# Shaping a helical minibinder against a NusG-like domain protein

The target is a NusG-like N-terminal domain-containing protein from Verrucomicrobiota. The site is a largely hydrophobic surface assembled from helices, strands and loops, and the binder is a helical miniprotein of 73 residues.

Target sequence: MNHQPELSTLWFVAHTRPRCEKKLAAYCRLEGIEPTLPCYISVKKYDRKVVKFEKPLFPNYLFLRLRPDQRKTVYQSDYVANLLEVFDQKTFEEQLQDILRTLDLDIEVQAEPQITEGRIVQIKSGPLRGMEGIVELRTGQICVTLRLDFIGQSAVVKLDVSDIELTD

Starting binder: MSSSEELFERAIEEASKISPRAGRLVREQVEEAKRRGISAALFISIMALFYTIAGGNLEEAAEAVLEILREDQ

Predicted complex (target, then binder):
Amino acid sequence: MNHQPELSTLWFVAHTRPRCEKKLAAYCRLEGIEPTLPCYISVKKYDRKVVKFEKPLFPNYLFLRLRPDQRKTVYQSDYVANLLEVFDQKTFEEQLQDILRTLDLDIEVQAEPQITEGRIVQIKSGPLRGMEGIVELRTGQICVTLRLDFIGQSAVVKLDVSDIELTD
Amino acid sequence: MSSSEELFERAIEEASKISPRAGRLVREQVEEAKRRGISAALFISIMALFYTIAGGNLEEAAEAVLEILREDQ
């Protein structure tokens, strides 16, 4: 069995007790369970001082990669209200990684001669990867209008040409 | 993205076409996202993630996201 471990890890979603996201993550690390806690930088101003705080993007949620036999270990912490196995593991992982990347990066798009108004493109990276849209050029920037699957909405995003490819 | 407001309004309109309840949920989500300074693009990404978590149940995903956006931190 040289190509696969005896048990594979899967993504689970932990619904934590209030304000226990970081505590559960620390517990999981000590138990050899990989935690993912998406955070953003919150900037607060106090009497002309600027203070930065790292806060959970999703309060009461922690994402875990664990073997199914480790569920008991997670529940043995006093920080978990519920633990749900993700059905679509591949889509979840891609979406989660795209959110983490978006939190850390700004993406700017430079106009290319081949990328013109009205062309159909597919997004190759970011939280909307795999989505198709129509190019709209604005002030020398490439914007893509996307069709949203779950609400029929169009989204306009500013993208680098390296993050899209023509499909028409 | 100068079109963030247009994207938010379209999200509400399209959800309302699906059902009055979906429209109300998304309107409340959009209000909270704006209050917290969350862009329309990030909002859409968050909804997509929770739609996957909810196994394709839009109302379930929308309720979860609304609670997340309303949580005082």

Initially, the binder's third helix lays Leu49, Phe50 and Ile53 against a target patch that includes Phe58, Tyr61, Phe63 and Phe92, while binder Thr52 hydrogen-bonds to target Gln95. The first and fourth helices reach the target loop carrying Phe150 and Ile151. All structures and binding outcomes here are computed estimates, and none has been measured.

## Candidate 1: positions 14, 44 and 68

Changing glutamate 14 to glutamine, isoleucine 44 to alanine and isoleucine 68 to methionine is predicted to leave the binder holding the target less tightly. The short Ala44 loses target Leu148, and Gln14 gives up a faint contact with target Ile151. Met68, on the fourth helix, keeps target Phe58 and Tyr61 and adds Pro59. The binder shifts, obscuring which change matters, and the starting design remains the current lead.

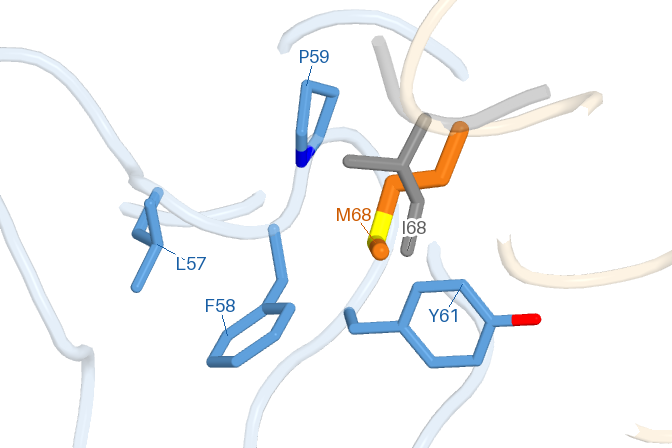
Isoleucine 68 to methionine beside target Phe58, Pro59 and Tyr61, with the old side chain gray, the new one orange and target residues blue. Dashes in these pictures mark polar contacts in a single prediction; the text goes by what most predictions agree on, which may be fewer bonds.

## Candidate 2: positions 2 and 44

With serine 2 to arginine and isoleucine 44 to alanine, the binder is predicted to perform like the current lead, which stays. Position 2 has no lasting target contact in either form. Ala44 again loses target Leu148 as the binder moves, suggesting that this contact is dispensable.

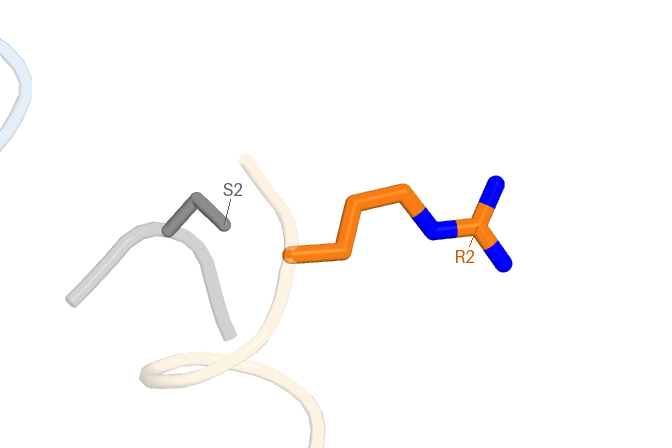
Serine 2 to arginine, with the old binder laid onto the new pose and no target residue close enough to draw.

## Candidate 3: positions 14 and 52

Glutamate 14 to glutamine and threonine 52 to serine make a looser predicted binder, which is set aside. Gln14 still grazes target Ile151. Ser52 stays against target Thr91 and Phe92 and gains a backbone hydrogen bond with Asp88, but in the shifted complex both it and the binder's Ala48 backbone lose their bonds to target Gln95. Those losses may explain the decline.

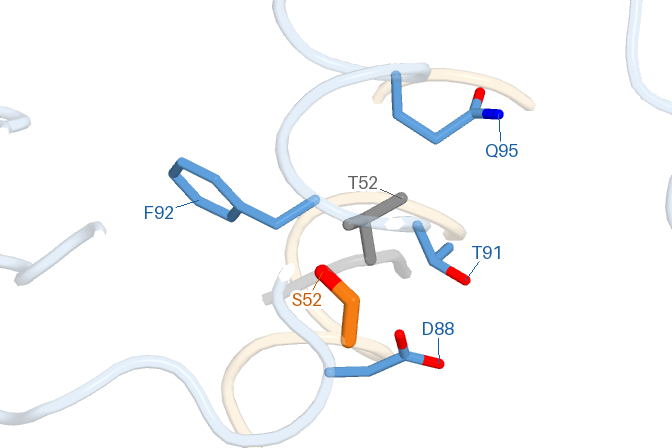
Threonine 52 to serine among target Asp88, Thr91, Phe92 and Gln95.

## Candidate 4: positions 45 and 50

Serine 45 to lysine and phenylalanine 50 to tryptophan are expected to tighten binding, and this candidate becomes the current lead. Ser45 only brushes target Ile99. Lysine lays its long hydrocarbon stem against that residue, forms a salt bridge with target Asp98, and hydrogen-bonds to target Thr102 and the Gly130 backbone. Trp50 presents a larger ring to the same target partners, Phe58 and Tyr61, and the binder resettles with Ile46 against target Leu57. Either substitution, or both, could supply the gain.

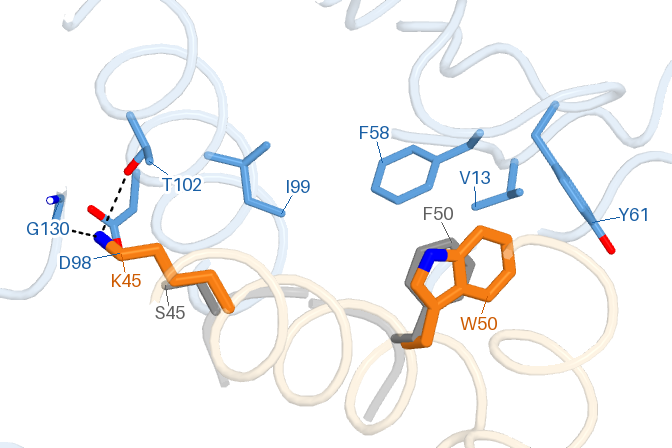
Serine 45 to lysine and phenylalanine 50 to tryptophan, with target Phe58, Tyr61, Asp98, Ile99, Thr102 and Gly130.

## Candidate 5: positions 4 and 45

Carrying serine 4 to isoleucine and lysine 45 to valine, the binder falls far below the current lead in the prediction. Ile4 loses target Pro127. Val45 keeps target Ile99, but a short nonpolar side chain can form neither the salt bridge nor the hydrogen bonds, a plausible source of the drop.

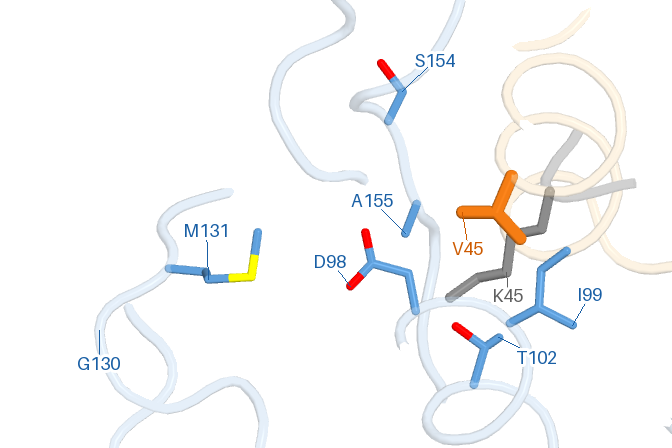
Lysine 45 to valine near target Asp98, Ile99, Thr102 and Gly130.

## Candidate 6: positions 3, 29 and 51

Serine 3 to proline, glutamine 29 to alanine and tyrosine 51 to threonine give a tighter predicted binder, and all are carried into the new current lead. The contacts do not explain this: Pro3 retreats from target Leu128, Thr51 only skims target Phe150, and position 29 has no persistent partner. Proline often suits the start of a helix and alanine its middle, so an effect on the binder's own fold is possible.

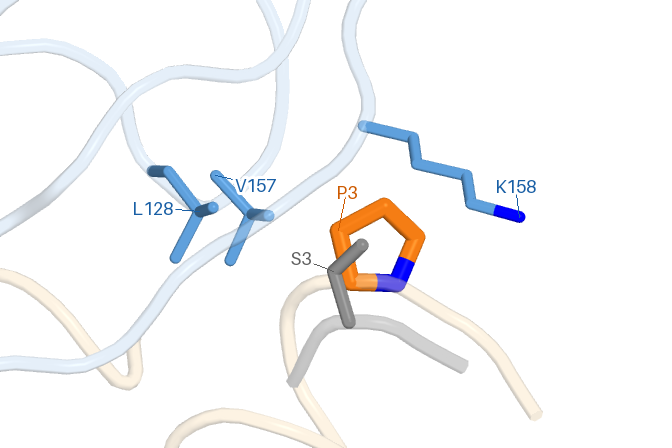
Serine 3 to proline near target Leu128, Val157 and Lys158.

## Candidate 7: positions 42 and 52

Leucine 42 to arginine with threonine 52 to valine weakens predicted binding, so the current lead stands. Position 42 touches the target only lightly in either form. Valine matches threonine's shape and keeps target Thr91 and Phe92, but has no hydroxyl to offer Gln95. The hydrogen bonds from binder Ala48 to target Gln95 and binder Lys45 to target Thr102 also disappear, suggesting a wider loosening along the third helix.

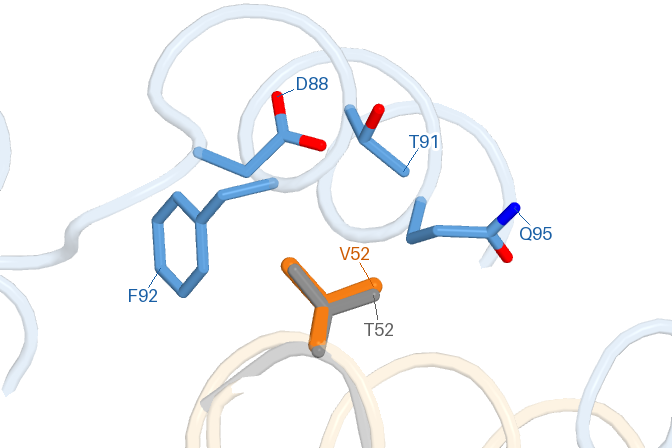
Threonine 52 to valine beside target Thr91, Phe92 and Gln95.

## Candidate 8: positions 4, 10 and 45

With serine 4 to glutamate, arginine 10 to serine and lysine 45 to aspartate, the binder is expected to underperform the current lead. Glu4 leaves target Pro127, and Ser10 loses target Leu148 and a hydrogen bond to the Ser154 backbone. Asp45 retains only target Ile99. Its short, acidic side chain seems ill suited to a position served by a partnership with target Asp98.

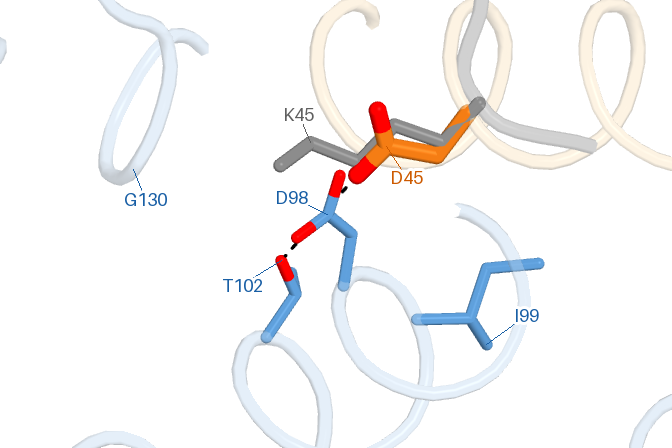
Lysine 45 to aspartate near target Asp98, Ile99 and Thr102.

## Candidate 9: positions 51 and 52

Threonine 51 to histidine and threonine 52 to aspartate yield a far looser binder than the current lead in the model. His51 gives up a marginal contact with target Phe150. Asp52 loses target Phe92 and the Gln95 hydrogen bond, and brings its negative charge close to target Asp88. Repulsion probably compounds the lost contacts.

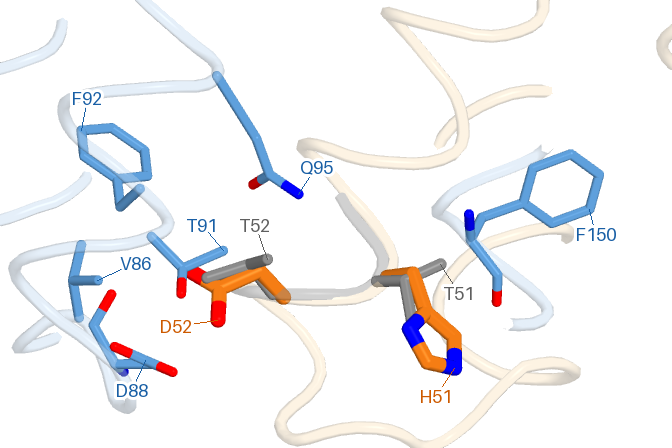
Threonine 52 to aspartate and threonine 51 to histidine, with target Asp88, Phe92, Gln95 and Phe150.

## Candidate 10: positions 50 and 58

Tryptophan 50 to valine and leucine 58 to isoleucine reduce the computed affinity, and neither is kept. Val50 scarcely reaches target Phe58, and both it and binder Ile68 lose target Tyr61. On the fourth helix, Ile58 no longer meets target Phe150. Valine appears too small to cover the aromatic patch.

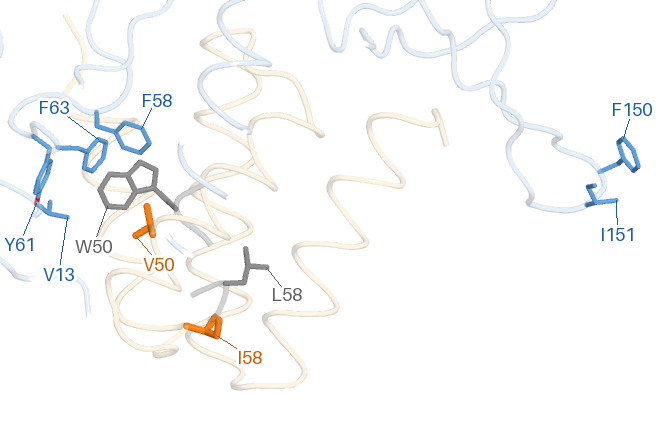
Tryptophan 50 to valine and leucine 58 to isoleucine, with target Phe58, Tyr61 and Phe150.

## Candidate 11: positions 50 and 53

The binder bearing tryptophan 50 to histidine and isoleucine 53 to tryptophan is predicted to trail the current lead by a wide margin. It cannot be placed reliably on the target, so its contacts are unknown. Histidine is a smaller, more polar partner for target Phe58 and Tyr61, and tryptophan may overfill the space that Ile53 occupies against target Val13 and Phe92.

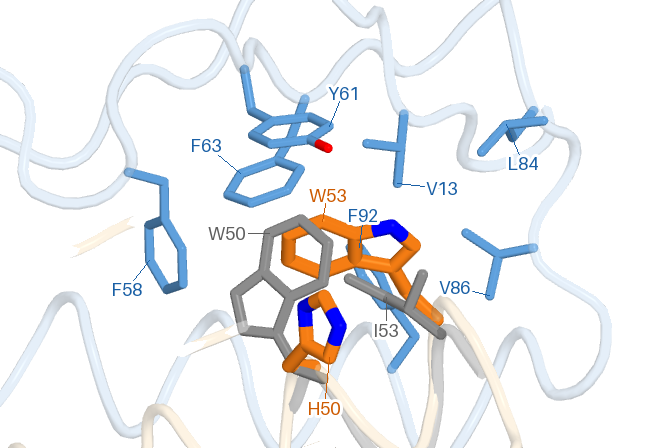
Isoleucine 53 to tryptophan and tryptophan 50 to histidine, with target Val13, Phe58, Tyr61 and Phe92.

## Candidate 12: positions 10 and 18

Arginine 10 to glutamate and isoleucine 18 to valine give a binder computed to be about as tight as the current lead, which is retained. The binder shifts, Glu10 loses target Leu148 and Ser154, and Val18 loses target Ile151. These first-helix contacts seem to contribute little.

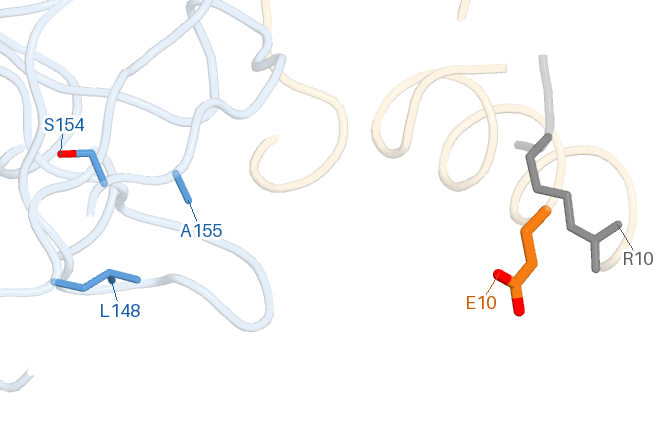
Arginine 10 to glutamate near target Leu148, Ser154 and Ala155.

## Candidate 13: positions 50 and 52

Tryptophan 50 to phenylalanine and threonine 52 to serine leave modelled binding much weaker than in the current lead. Phe50 still meets target Phe58 and Tyr61. Ser52 keeps the bond to target Gln95 but, lacking threonine's methyl group, loses Thr91 and Phe92. As the binder moves, its Lys45 and Ile46 come away from target Ile99 and Leu57, respectively. The hydrogen bond apparently cannot offset this thinner packing.

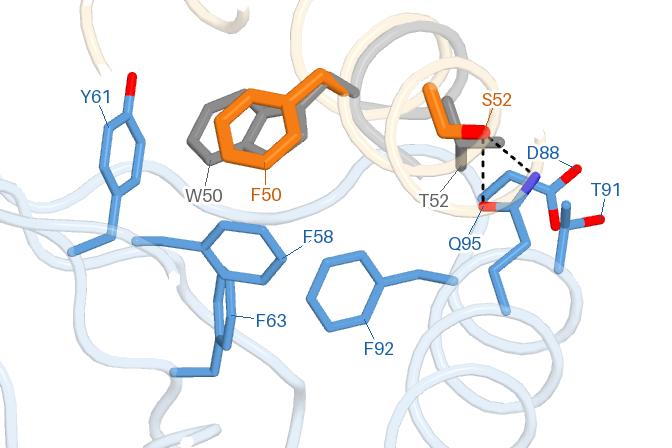
Tryptophan 50 to phenylalanine and threonine 52 to serine, with target Phe58, Tyr61, Thr91, Phe92 and Gln95.

## Candidate 14: positions 14 and 39

With glutamate 14 to asparagine and serine 39 to threonine, predicted performance matches the current lead, and neither is adopted. In a shifted complex, Asn14 loses target Ile151 and Gln153, and Thr39, in a loop, drops a faint contact with target Pro127. Both positions appear peripheral.

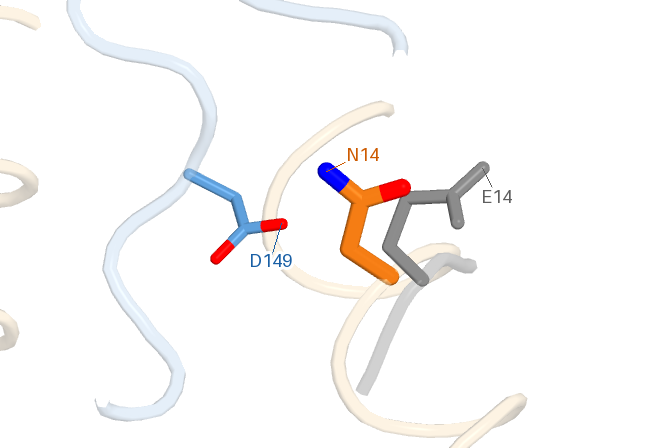
Glutamate 14 to asparagine near target Asp149, with the old binder laid onto the new pose.

## Candidate 15: positions 14, 48 and 53

Glutamate 14 to glutamine, alanine 48 to glycine and isoleucine 53 to alanine make a binder modelled as roughly equal to the current lead, which holds its place. Gln14 leaves the target, while Gly48 preserves the bond to target Gln95, which needs only the backbone. Ala53 keeps target Phe92 but loses Val13. Binder Trp50 now reaches target Val13 and Phe63, perhaps compensating.

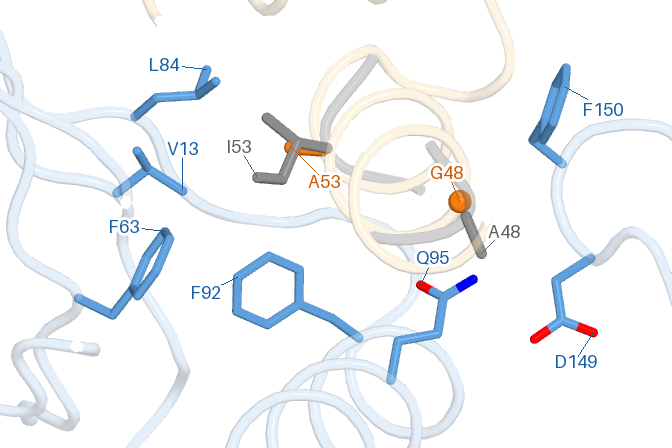
Isoleucine 53 to alanine and alanine 48 to glycine, with target Val13, Phe63, Phe92 and Gln95.

## Candidate 16: positions 15 and 45

With alanine 15 to leucine and lysine 45 to asparagine, the binder is predicted to hold the target less tightly than the current lead does. Leu15 loses only a glancing contact with target Ile151. Asn45 keeps target Ile99 but none of lysine's polar bonds, suggesting that polarity alone cannot replace length and positive charge.

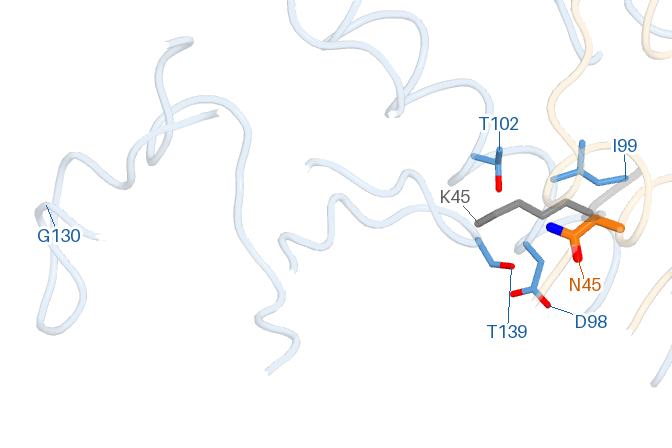
Lysine 45 to asparagine near target Asp98, Ile99, Thr102 and Gly130.

## Candidate 17: positions 42, 53 and 68

With leucine 42 to alanine, isoleucine 53 to alanine and isoleucine 68 to arginine, the binder is predicted to do far worse than the current lead. No dependable binding arrangement emerges. Ala53 is tolerated in candidate 15 and Leu42 makes only light contacts, so suspicion falls on Arg68, which puts a charge where isoleucine meets target Phe58 and Tyr61. A combined effect is also possible.

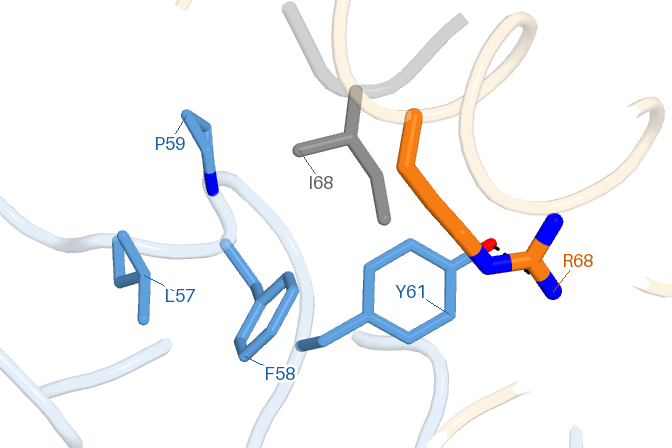
Isoleucine 68 to arginine near target Leu57, Phe58, Pro59 and Tyr61.

## Candidate 18: positions 18, 48 and 58

Isoleucine 18 to leucine, alanine 48 to lysine and leucine 58 to alanine leave predicted affinity about level with the current lead, which is kept. The binder shifts, Leu18 and Ala58 lose target Ile151 and Phe150, and Lys48 merely grazes target Gln95. This tolerance suggests that the decline in candidate 10 owes more to position 50 than to position 58.

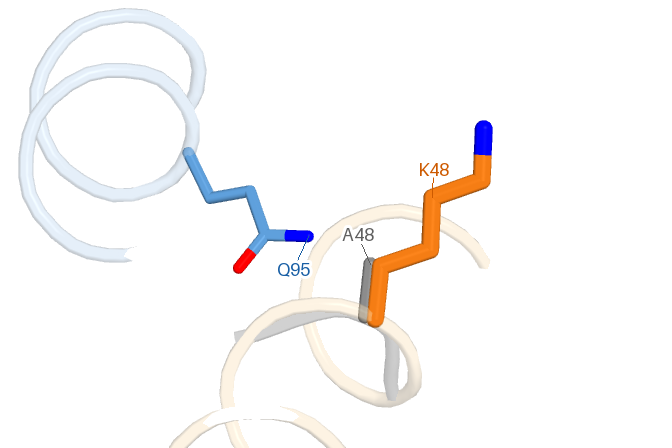
Alanine 48 to lysine beside target Gln95, with the old binder laid onto the new pose.

## What the target asks of a binder

The best design is candidate 6, which combines Lys45 and Trp50 with Pro3, Ala29 and Thr51. Its interface is modelled with confidence, and its predicted binding far exceeds that of the start.

Final binder: MSPSEELFERAIEEASKISPRAGRLVREAVEEAKRRGISAALFIKIMALWTTIAGGNLEEAAEAVLEILREDQ

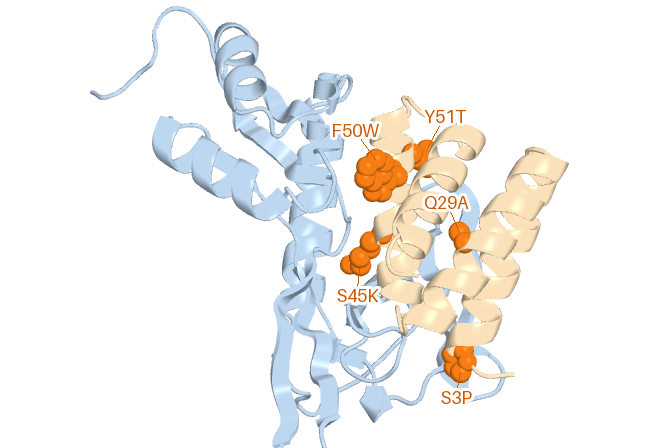
The final complex, with the target pale blue, the binder pale orange and side chains that differ from the start as orange spheres.

The predictions favor an interface carried by the third helix, although substitutions always come in groups and individual roles are inferred. Binder position 45 is best served by a long, positive side chain that spans target Ile99 and reaches Asp98 and Thr102. Position 50 favors a large aromatic ring against target Phe58 and Tyr61, with hydrophobic Ile68 alongside. Position 52 favors threonine, which combines packing on target Thr91 and Phe92 with a hydrogen bond to Gln95. Binder Leu49 sits at the centre of the hydrophobic patch but is never varied.

Binder positions 10, 14, 18, 44, 48 and 58 appear more forgiving. The predictions argue against short side chains at 45, small or polar ones at 50 and a negative charge at 52 beside target Asp88, and, less certainly, against great bulk at 53 or a charge at 68.